Interviewer: What surface does the binder cover?

Designer: A patch of strands, loops and helices, mixing charged and nonpolar side chains, on a bacterial type IV restriction endonuclease Mrr domain-containing protein. Every structure and binding effect here is computed, not measured.

Interviewer: The target sequence is MGKAQRDKGARFEREIVNKLKDQLIPAERVPLSGACGGKFKDDIYAEIPSLKEEQWSFECKKRGDGFKQIYDWIDGSDGLFISADRKETLVVLSFNQFCRLARGKLNAGS

The starting antibody Fv is VH: QVQLVQSGAEVKKPGASVKVSCKAFGYAFTDYDMHWVRQAPGQGLEWVGWIDIGSGGTNYAQKFQGRVTMTRDTSISTAYMELSRLRSDDTAVYYCARDYGYFFAFNIWGQGTMVTVSS VL: DIQMTQSPSSVSASVGDRVTIACRASESDDYARNWYQQRPGKAPQLLIYALAFLDSGVPSRFSGSGSGTDFTLTINSLQPEDFATYYCQQLYGSQLTFGGGTKLEIK

Predicted structure:
Amino acid sequence: MGKAQRDKGARFEREIVNKLKDQLIPAERVPLSGACGGKFKDDIYAEIPSLKEEQWSFECKKRGDGFKQIYDWIDGSDGLFISADRKETLVVLSFNQFCRLARGKLNAGS
Amino acid sequence: QVQLVQSGAEVKKPGASVKVSCKAFGYAFTDYDMHWVRQAPGQGLEWVGWIDIGSGGTNYAQKFQGRVTMTRDTSISTAYMELSRLRSDDTAVYYCARDYGYFFAFNIWGQGTMVTVSS
Amino acid sequence: DIQMTQSPSSVSASVGDRVTIACRASESDDYARNWYQQRPGKAPQLLIYALAFLDSGVPSRFSGSGSGTDFTLTINSLQPEDFATYYCQQLYGSQLTFGGGTKLEIK
């Protein structure tokens, strides 16, 4: 992987972390300078306020022209459920919908 | 109630070893990492190392490498720090502290254990 | 190898004042930038984690900010219970480092 592609991936990760923080969701990037055992397996970690501050890890993927079918399918909907045969059902949400669920605004009743 | 309760004060001679215990209450012990932090009288905080309670894996501060061993007994929810070849500048209060998951933030601290090293 | 410079080492201030404490690290991974309060004779207590997030029960007069190697703790409108020693923290690689501390005293 070249320097430009590593920098693009790192920039996307920082963008996601900053967007989560802007939505009052604590988050940090996985440290680049060394692993602490197997603890750091993904690209970012976030604290999910609505789940009693449970901590989740996320992989980040960005493609310039990728994921077209996913975007087409979810267009106009609040979310998308997808499954392949003998595979666990996945849910796809917009970033904003995920943040609403994660923030705990729904748990506060307002 | 979430808390960490440490063993009592120790007085040791130079060259000896000390083993401090830290018993956890009120949370799933194996779900969190444990750190050890010391503070010499009138001085600041100094990180000693950490143990992943689930796996038993450890990472030590470079200064303590070769002299410190961190272990745990998950059947009694207790973490241990053993420091060997003690010298007078190891005199400090030793704290255990629970890591707040992926943030390396210590949200629960033990009461501290004074270890005095004197001839 | 990581040096953490925390400044000032002490500050004398009055109830109601605004105080800012700074940390500068020689290296940064942009994570695990946290702040602790320690009252005399007590264990430290977490104030702020992930640069700017308040731990549960921490008053909103505390705030954190910064970027890269430089980050700060600000206390707006000091209260009597805020007179304590404050420590910053960073993790770089697998090594965790505390700042030297800032003793906040009442004038």
């Amino acid at each position: 992987m070249g320097k430009a592609q590593r920098d693009k991936g790192a920039r996307f990760e920082r963008e996601i972390v900053n967007k989560l923080k802007d939505q009052l969701i604590p988050a940090e990037r996985v440290p680049l300078s060394g692993a602490c055992g197997g603890k750091f397996k993904d690209d970012i970690y976030a604290e999910i306020p609505s789940l009693k501050e449970e901590q989740w890890s996320f992989e980040c993927k960005k493609r310039g022209d990728g994921f077209k079918q996913i975007y087409d399918w979810i267009d106009g909907s609040d979310g998308l459920f997808i499954s392949a045969d003998r595979k666990e059902t996945l849910v796809v949400l917009s970033f904003n919908q995920f943040c609403r669920l994660a923030r705990g605004k729904l748990n506060a009743g307002s | 109630q979430v808390q960490l309760v440490q063993s009592g004060a120790e007085v040791k001679k130079p060259g000896a070893s000390v083993k401090v215990s830290c018993k956890a209450f009120g949370y799933a012990f194996t779900d969190y990492d444990m750190h050890w932090v010391r503070q010499a009288p009138g001085q600041g905080l100094e990180w000693v190392g950490w143990i992943d309670i689930g796996s038993g894996g450890t990472n030590y501060a470079q200064k303590f490498q070769g002299r410190v061993t961190m272990t745990r007994d998950t059947s009694i929810s207790t973490a241990y720090m053993e420091l060997s070849r003690l010298r007078s500048d190891d005199t400090a209060v030793y704290y255990c502290a629970r890591d707040y998951g992926y943030f390396f933030a210590f949200n629960i601290w033990g009461q501290g254990t004074m270890v005095t090293v004197s001839s | 190898d990581i040096q953490m410079t925390q400044s000032p080492s002490s500050v004398s201030a009055s109830v109601g004042d605004r105080v800012t404490i700074a940390c500068r690290a020689s290296e940064s991974d942009d994570y695990a930038r946290n702040w602790y309060q320690q009252r005399p004779g007590k264990a430290p207590q977490l104030l702020i984690y992930a640069l700017a997030f308040l731990d549960s029960g921490v008053p909103s007069r505390f705030s954190g900010s910064g970027s890269g190697t430089d980050f700060t703790l600000t206390i707006n409108s000091l209260q009597p219970e805020d007179f304590a020693t404050y420590y910053c923290q960073q993790l770089y690689g697998s090594q965790l480092t505390f700042g030297g501390g800032t003793k906040l005293e009442i004038k």

Numbering is sequential along each chain. H: and L: mark the binder's heavy and light chains; target residues have no prefix.

The first step is H:Y100->A in CDR-H3. The tyrosine lies against E47, hydrogen-bonds to it, and makes a backbone hydrogen bond with Q55. True or false: this strengthens binding.

Designer: False; predicted binding weakens. Alanine is probably too short to reach E47.

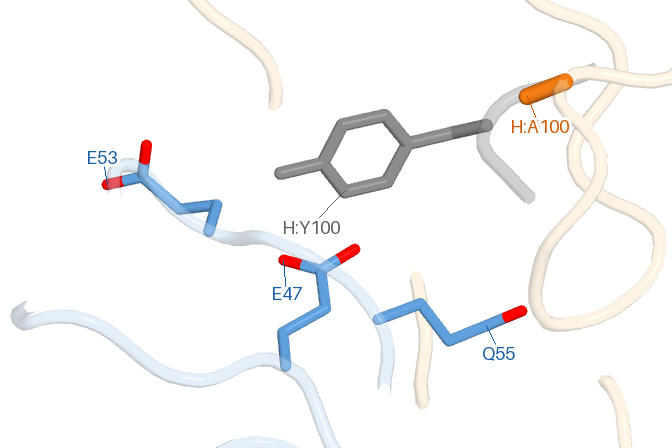
H:Y100->A near E47, E53 and Q55, with the old side chain gray, the new orange and the target blue. These views use one predicted model apiece and draw its polar contacts as dashes; the discussion ignores those that don't recur across predictions.

Interviewer: H:F104 rests against K39 and F40. Does H:F104->Y weaken or strengthen the association?

Designer: Weakens it in the prediction, with no reliable placement. The added hydroxyl may be costly to bury.

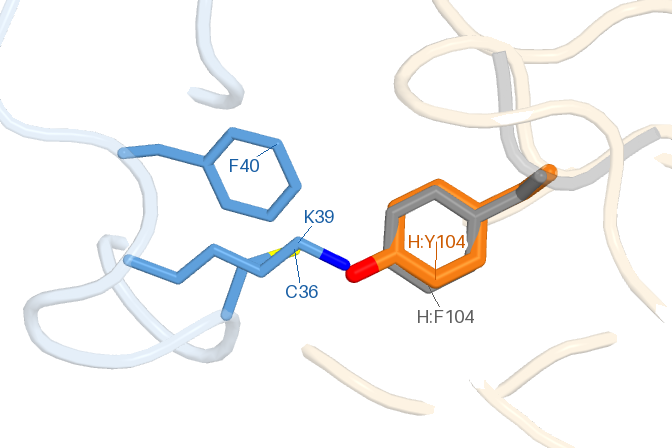
H:F104->Y beside C36, K39 and F40.

Interviewer: Next is H:N59->V/H:Y102->F/L:A32->N/L:F53->V. H:N59 has no steady contact, H:Y102 meets K39, Y45 and Q55, L:A32 backbone-bonds with E28, and L:F53 covers K21 and L24 through P26. Is binding lower or higher?

Designer: Lower, as modelled. Shrinking L:F53 could sacrifice nonpolar packing, though no substitution is isolated.

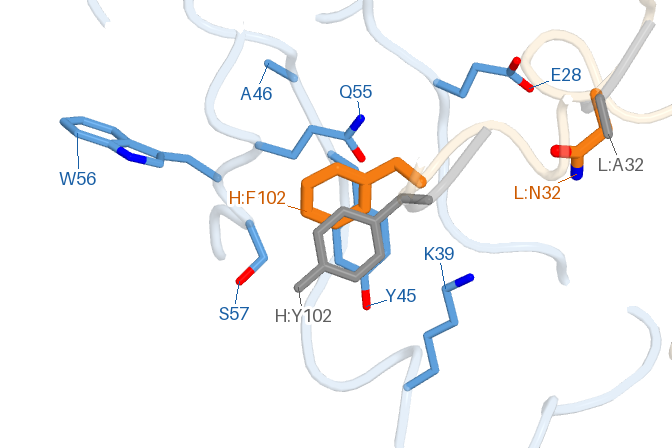
H:Y102->F/L:A32->N laid onto the earlier pose, near E28, K39, Y45 and Q55.

Interviewer: In CDR-L1, L:Y31 leans on E28 and P31. Up, down or flat for L:Y31->L?

Designer: Predicted binding goes up, making this the incumbent, the design that later steps build on. Leucine settles against R29, L:D29 gains backbone hydrogen bonds with R14 and R29, and H:F104 reaches P31, although H:D99 loses its K39 salt bridge. The smaller side chain may let the loop seat better.

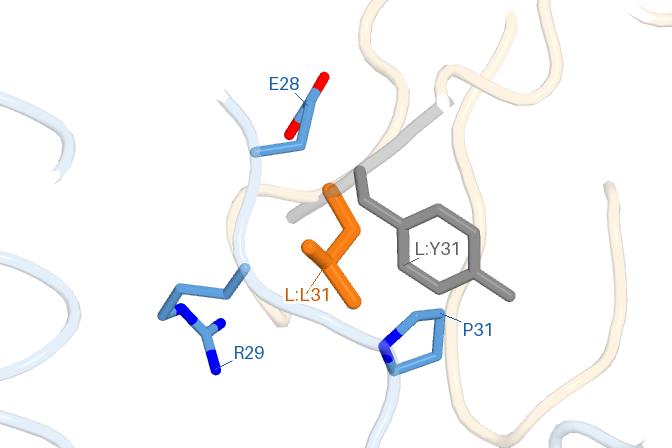
L:Y31->L beside E28, R29 and P31.

Interviewer: H:T58, H:G101 and L:L51 graze C36, Q55 and K21 respectively, while H:Y102 contacts K39, F40, Y45 and Q55. Does H:T58->I/H:G101->S/H:Y102->R/L:L51->E reduce binding?

Designer: No, predicted binding holds, and the incumbent stays. Serine backbone-bonds with Q55, arginine keeps F40 and Y45, and salt bridges join L:E51 to K21 and H:D52 to K39. Losses, including the bond between L:D29 and R14, may offset these gains.

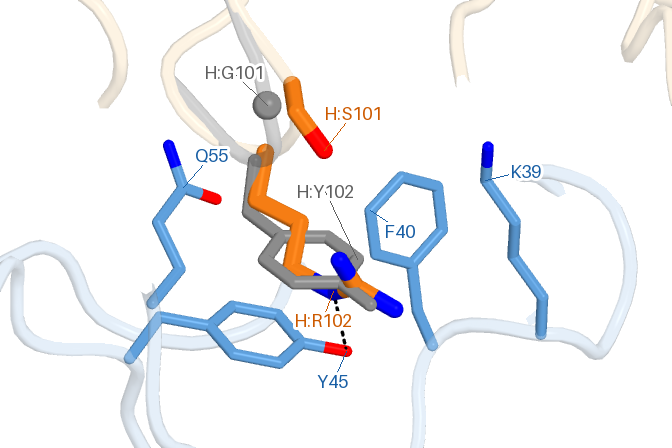
H:Y102->R/H:G101->S near K39, F40, Y45 and Q55.

Interviewer: H:N59 brushes C36, H:Y100 hydrogen-bonds to E47, L:R33 sits near the like-charged K21, and L:G93 lacks a steady partner. How would you categorise H:N59->I/H:Y100->F/L:R33->G/L:G93->L?

Designer: Strongly affinity-reducing, by prediction. Losing the tyrosine hydroxyl or altering loop flexibility may outweigh any relief of repulsion.

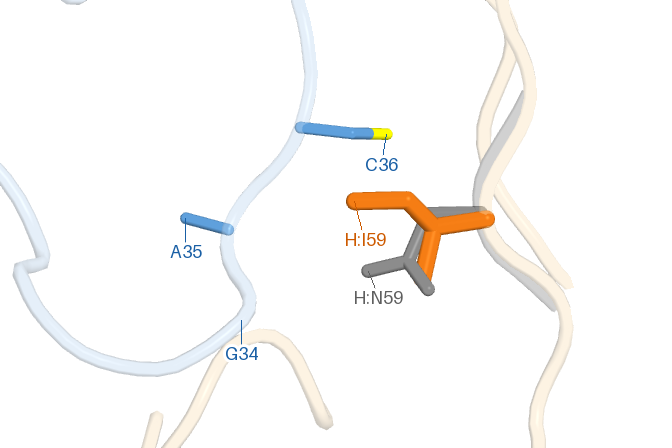
H:N59->I laid onto the earlier pose, near G34, A35 and C36.

Interviewer: H:I53 makes no steady contact, and L:A32 backbone-bonds with E28. True or false: H:I53->P/L:A32->S strengthens binding.

Designer: False; computed binding gets far weaker. Proline might distort CDR-H2, or serine might disturb the E28 bond.

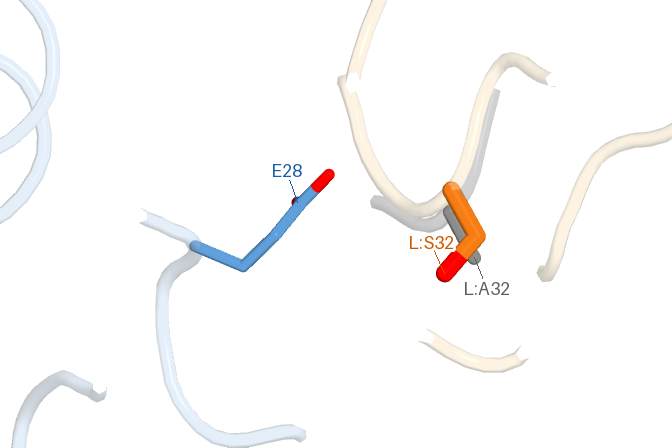
L:A32->S beside E28.

Interviewer: H:Y100 and the framework's L:Y49 both hydrogen-bond to E47, with the latter also against P26. H:G101 skims Q55, and L:L91 meets P31. Does H:Y100->L/H:G101->T/L:Y49->P/L:L91->W weaken or strengthen the association?

Designer: It greatly weakens the modelled association. Removing both hydrogen bonds to E47 is one plausible cause, and crowding P31 another.

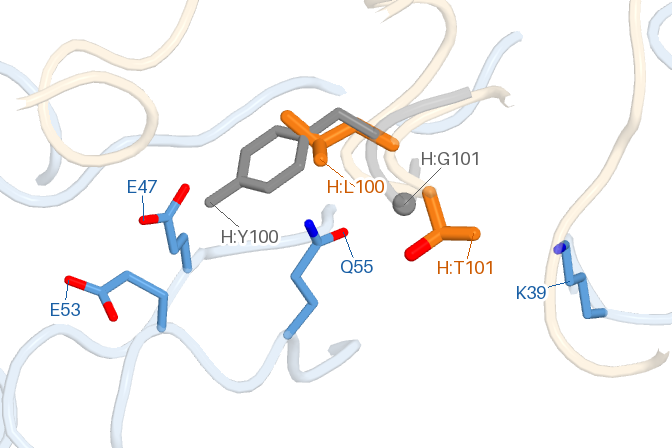
H:Y100->L/H:G101->T laid onto the earlier pose, near K39, E47 and Q55.

Interviewer: In CDR-H2, H:D52 lightly touches G37 and K39. Is binding lower or higher after H:D52->R?

Designer: Much lower, in the prediction. Such faint contacts explain little, but a long positive side chain could repel K39.

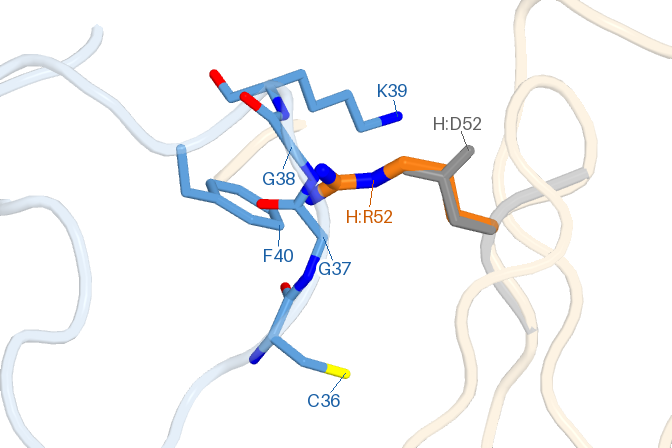
H:D52->R laid onto the earlier pose, near G37, K39 and F40.

Interviewer: L:D29 has backbone hydrogen bonds with R14 and R29. Up, down or flat for L:D29->I?

Designer: Predicted binding goes sharply down. Aspartate's charge probably suits these arginines, and branched isoleucine may also reshape the loop.

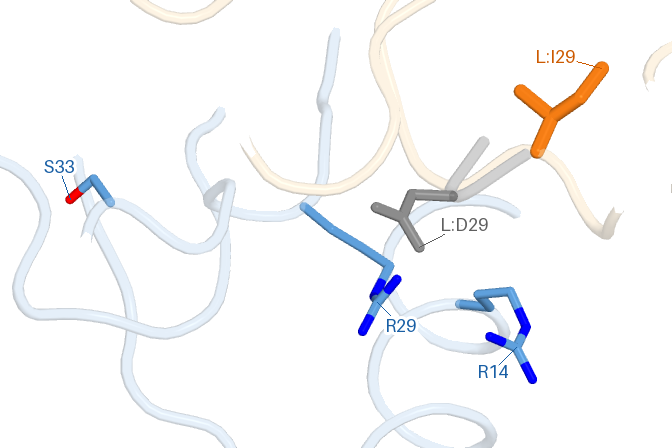
L:D29->I beside R14, R29 and S33.

Interviewer: H:Y100 bonds to E47, L:A50 abuts E28, L:L51 grazes K21, and L:S94 skims S33 and A35. Does H:Y100->F/L:A50->D/L:L51->Q/L:S94->G reduce binding?

Designer: Yes, a large reduction is predicted. Phenylalanine lacks the hydroxyl for E47, and aspartate may repel E28, but their effects cannot be separated.

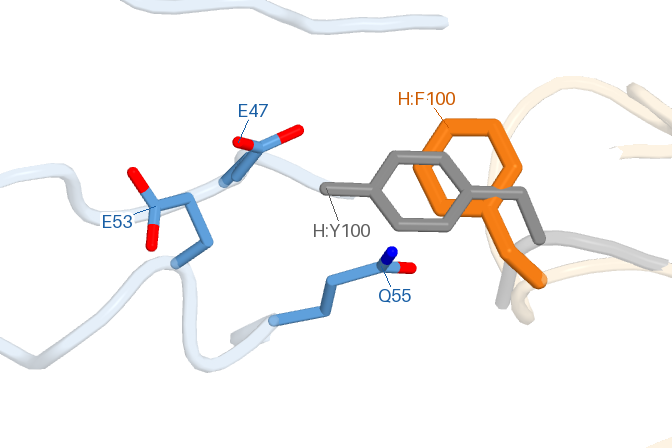
H:Y100->F laid onto the earlier pose, near E47, E53 and Q55.

Interviewer: H:Y102 contacts K39, F40, Y45 and Q55, and H:F104 lies against P31 and F40. Which category fits H:Y102->W/H:F104->K?

Designer: Affinity-reducing, as computed. Tryptophan retains F40 and Y45, but lysine only brushes C36 and F40, suggesting that lost aromatic packing matters.

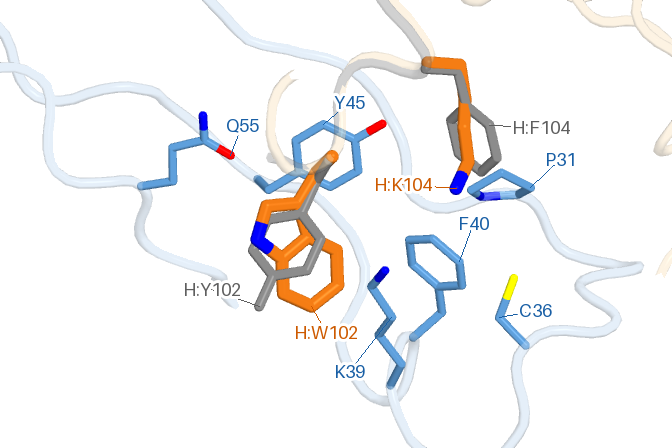
H:Y102->W/H:F104->K near P31, C36, F40 and Y45.

Interviewer: Now H:Y100->K/L:D29->E/L:L31->G/L:A32->S. The tyrosine holds E47, and the three CDR-L1 residues engage R14, E28 and R29 between them. True or false: binding strengthens.

Designer: False; predicted binding is far weaker, with no dependable structure. Changing three residues may unseat CDR-L1, so lysine's own effect is unclear.

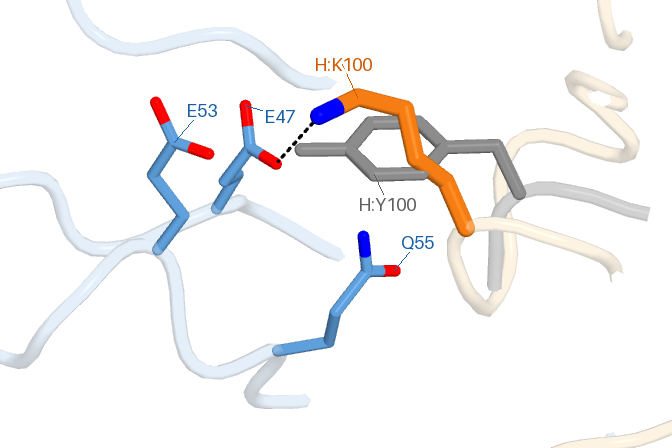
H:Y100->K beside E47, E53 and Q55.

Interviewer: L:L31 meets R29 and L:A50 meets E28, while H:D31 and L:G93 lack steady contacts. Does H:D31->F/L:L31->M/L:A50->V/L:G93->E weaken or strengthen the association?

Designer: Weakens it, as modelled. Methionine adds P31 and valine adds K21, but L:D29 loses its R14 bond. The extra bulk may shift the light chain.

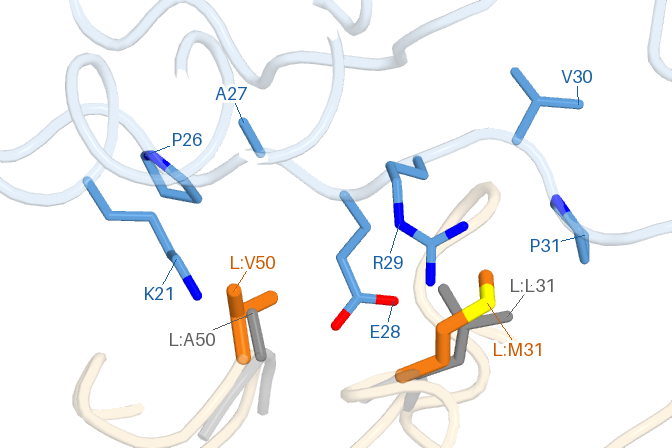
L:L31->M/L:A50->V near K21, E28, R29 and P31.

Interviewer: H:D33 forms a salt bridge with K39 and H:Y100 hydrogen-bonds to E47; L:A52 and L:G93 have no steady partners. Is binding lower or higher after H:D33->N/H:Y100->K/L:A52->Q/L:G93->E?

Designer: Higher by prediction, and all four substitutions enter the incumbent. Lysine forms a salt bridge with E47 and a backbone bond with Q55. Asparagine gives up K39 and grazes F40, glutamine brushes K21, and glutamate rests on S33. L:A50 also gains a backbone bond with K21. Charge pairing at E47 plausibly helps, but the lysine and glutamate each appear in weaker variants too, so context seems to matter.

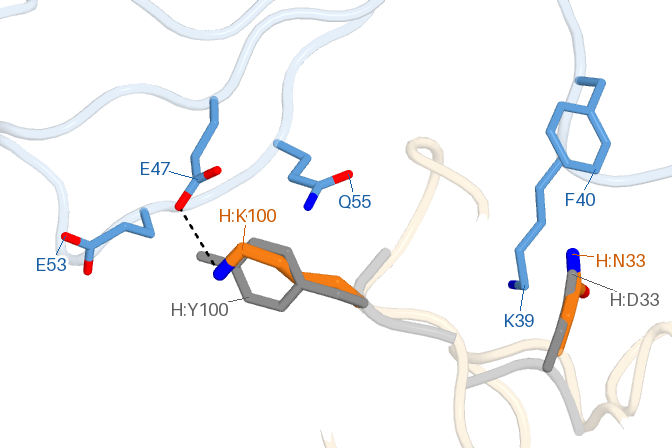
H:Y100->K/H:D33->N near K39, F40, E47 and Q55.

Interviewer: H:F103 nestles among P26, A27, E28, E47 and Q55. Up, down or flat for H:F103->R?

Designer: Far down, in the prediction. Despite the nearby acids, this site probably needs a flat nonpolar ring.

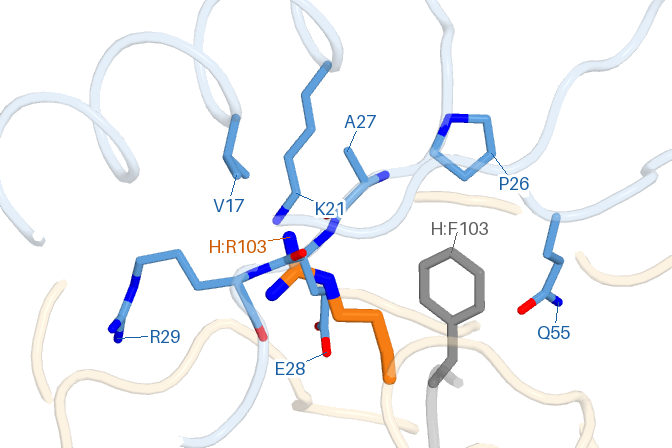
H:F103->R laid onto the earlier pose, near P26, A27, E28 and Q55.

Interviewer: L:L51 in CDR-L2 grazes K21, and L:S94 in CDR-L3 hydrogen-bonds to the backbone of S33. Does L:L51->E/L:S94->D reduce binding?

Designer: No, predicted binding increases, and both are kept. Glutamate forms a salt bridge with K21, which no longer sits close to L:R33, while aspartate has no steady contact. Better charge matching is the likely reason, though the same bridge brings no net gain in the fifth step's combination.

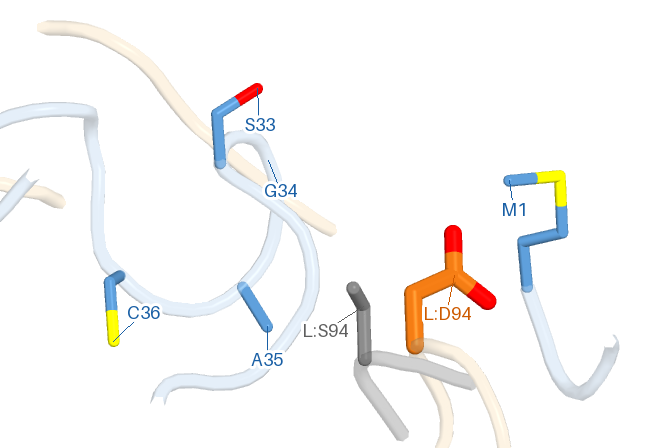
L:S94->D near S33, G34, A35 and C36.

Interviewer: Which design is best overall?

Designer: The one carrying H:D33->N/H:Y100->K/L:Y31->L/L:L51->E/L:A52->Q/L:G93->E/L:S94->D. Its predicted binding is far better than the start's, with moderate confidence in the interface.

Its sequence is VH: QVQLVQSGAEVKKPGASVKVSCKAFGYAFTDYNMHWVRQAPGQGLEWVGWIDIGSGGTNYAQKFQGRVTMTRDTSISTAYMELSRLRSDDTAVYYCARDKGYFFAFNIWGQGTMVTVSS VL: DIQMTQSPSSVSASVGDRVTIACRASESDDLARNWYQQRPGKAPQLLIYAEQFLDSGVPSRFSGSGSGTDFTLTINSLQPEDFATYYCQQLYEDQLTFGGGTKLEIK

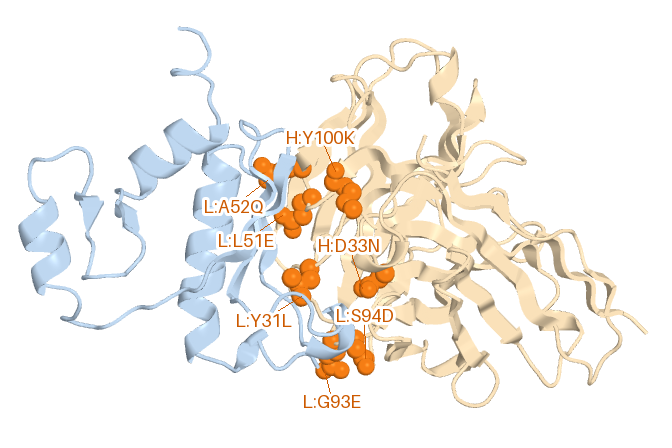
The final complex, with the target pale blue, the binder pale orange and changed side chains as orange spheres.

Interviewer: What does this target want from a binder?

Designer: The predictions favor an aromatic core: H:F103 against P26 through E28, H:F104 against P31 and C36, H:Y102 on F40 and Y45, and L:F53 over L24 through P26. Around it they favor complementary charges, with H:K100 joining L:Y49 at E47, L:E51 at K21 and L:D30 at R14, though none of these is tested alone. In CDR-L1 they prefer leucine to tyrosine at position 31, with the backbone bonds of L:D29 and L:A32 intact.

They disfavor arginine at H:D52 or H:F103, added polarity at H:F104, isoleucine at L:D29, and a heavy-chain residue 100 that cannot bond to E47.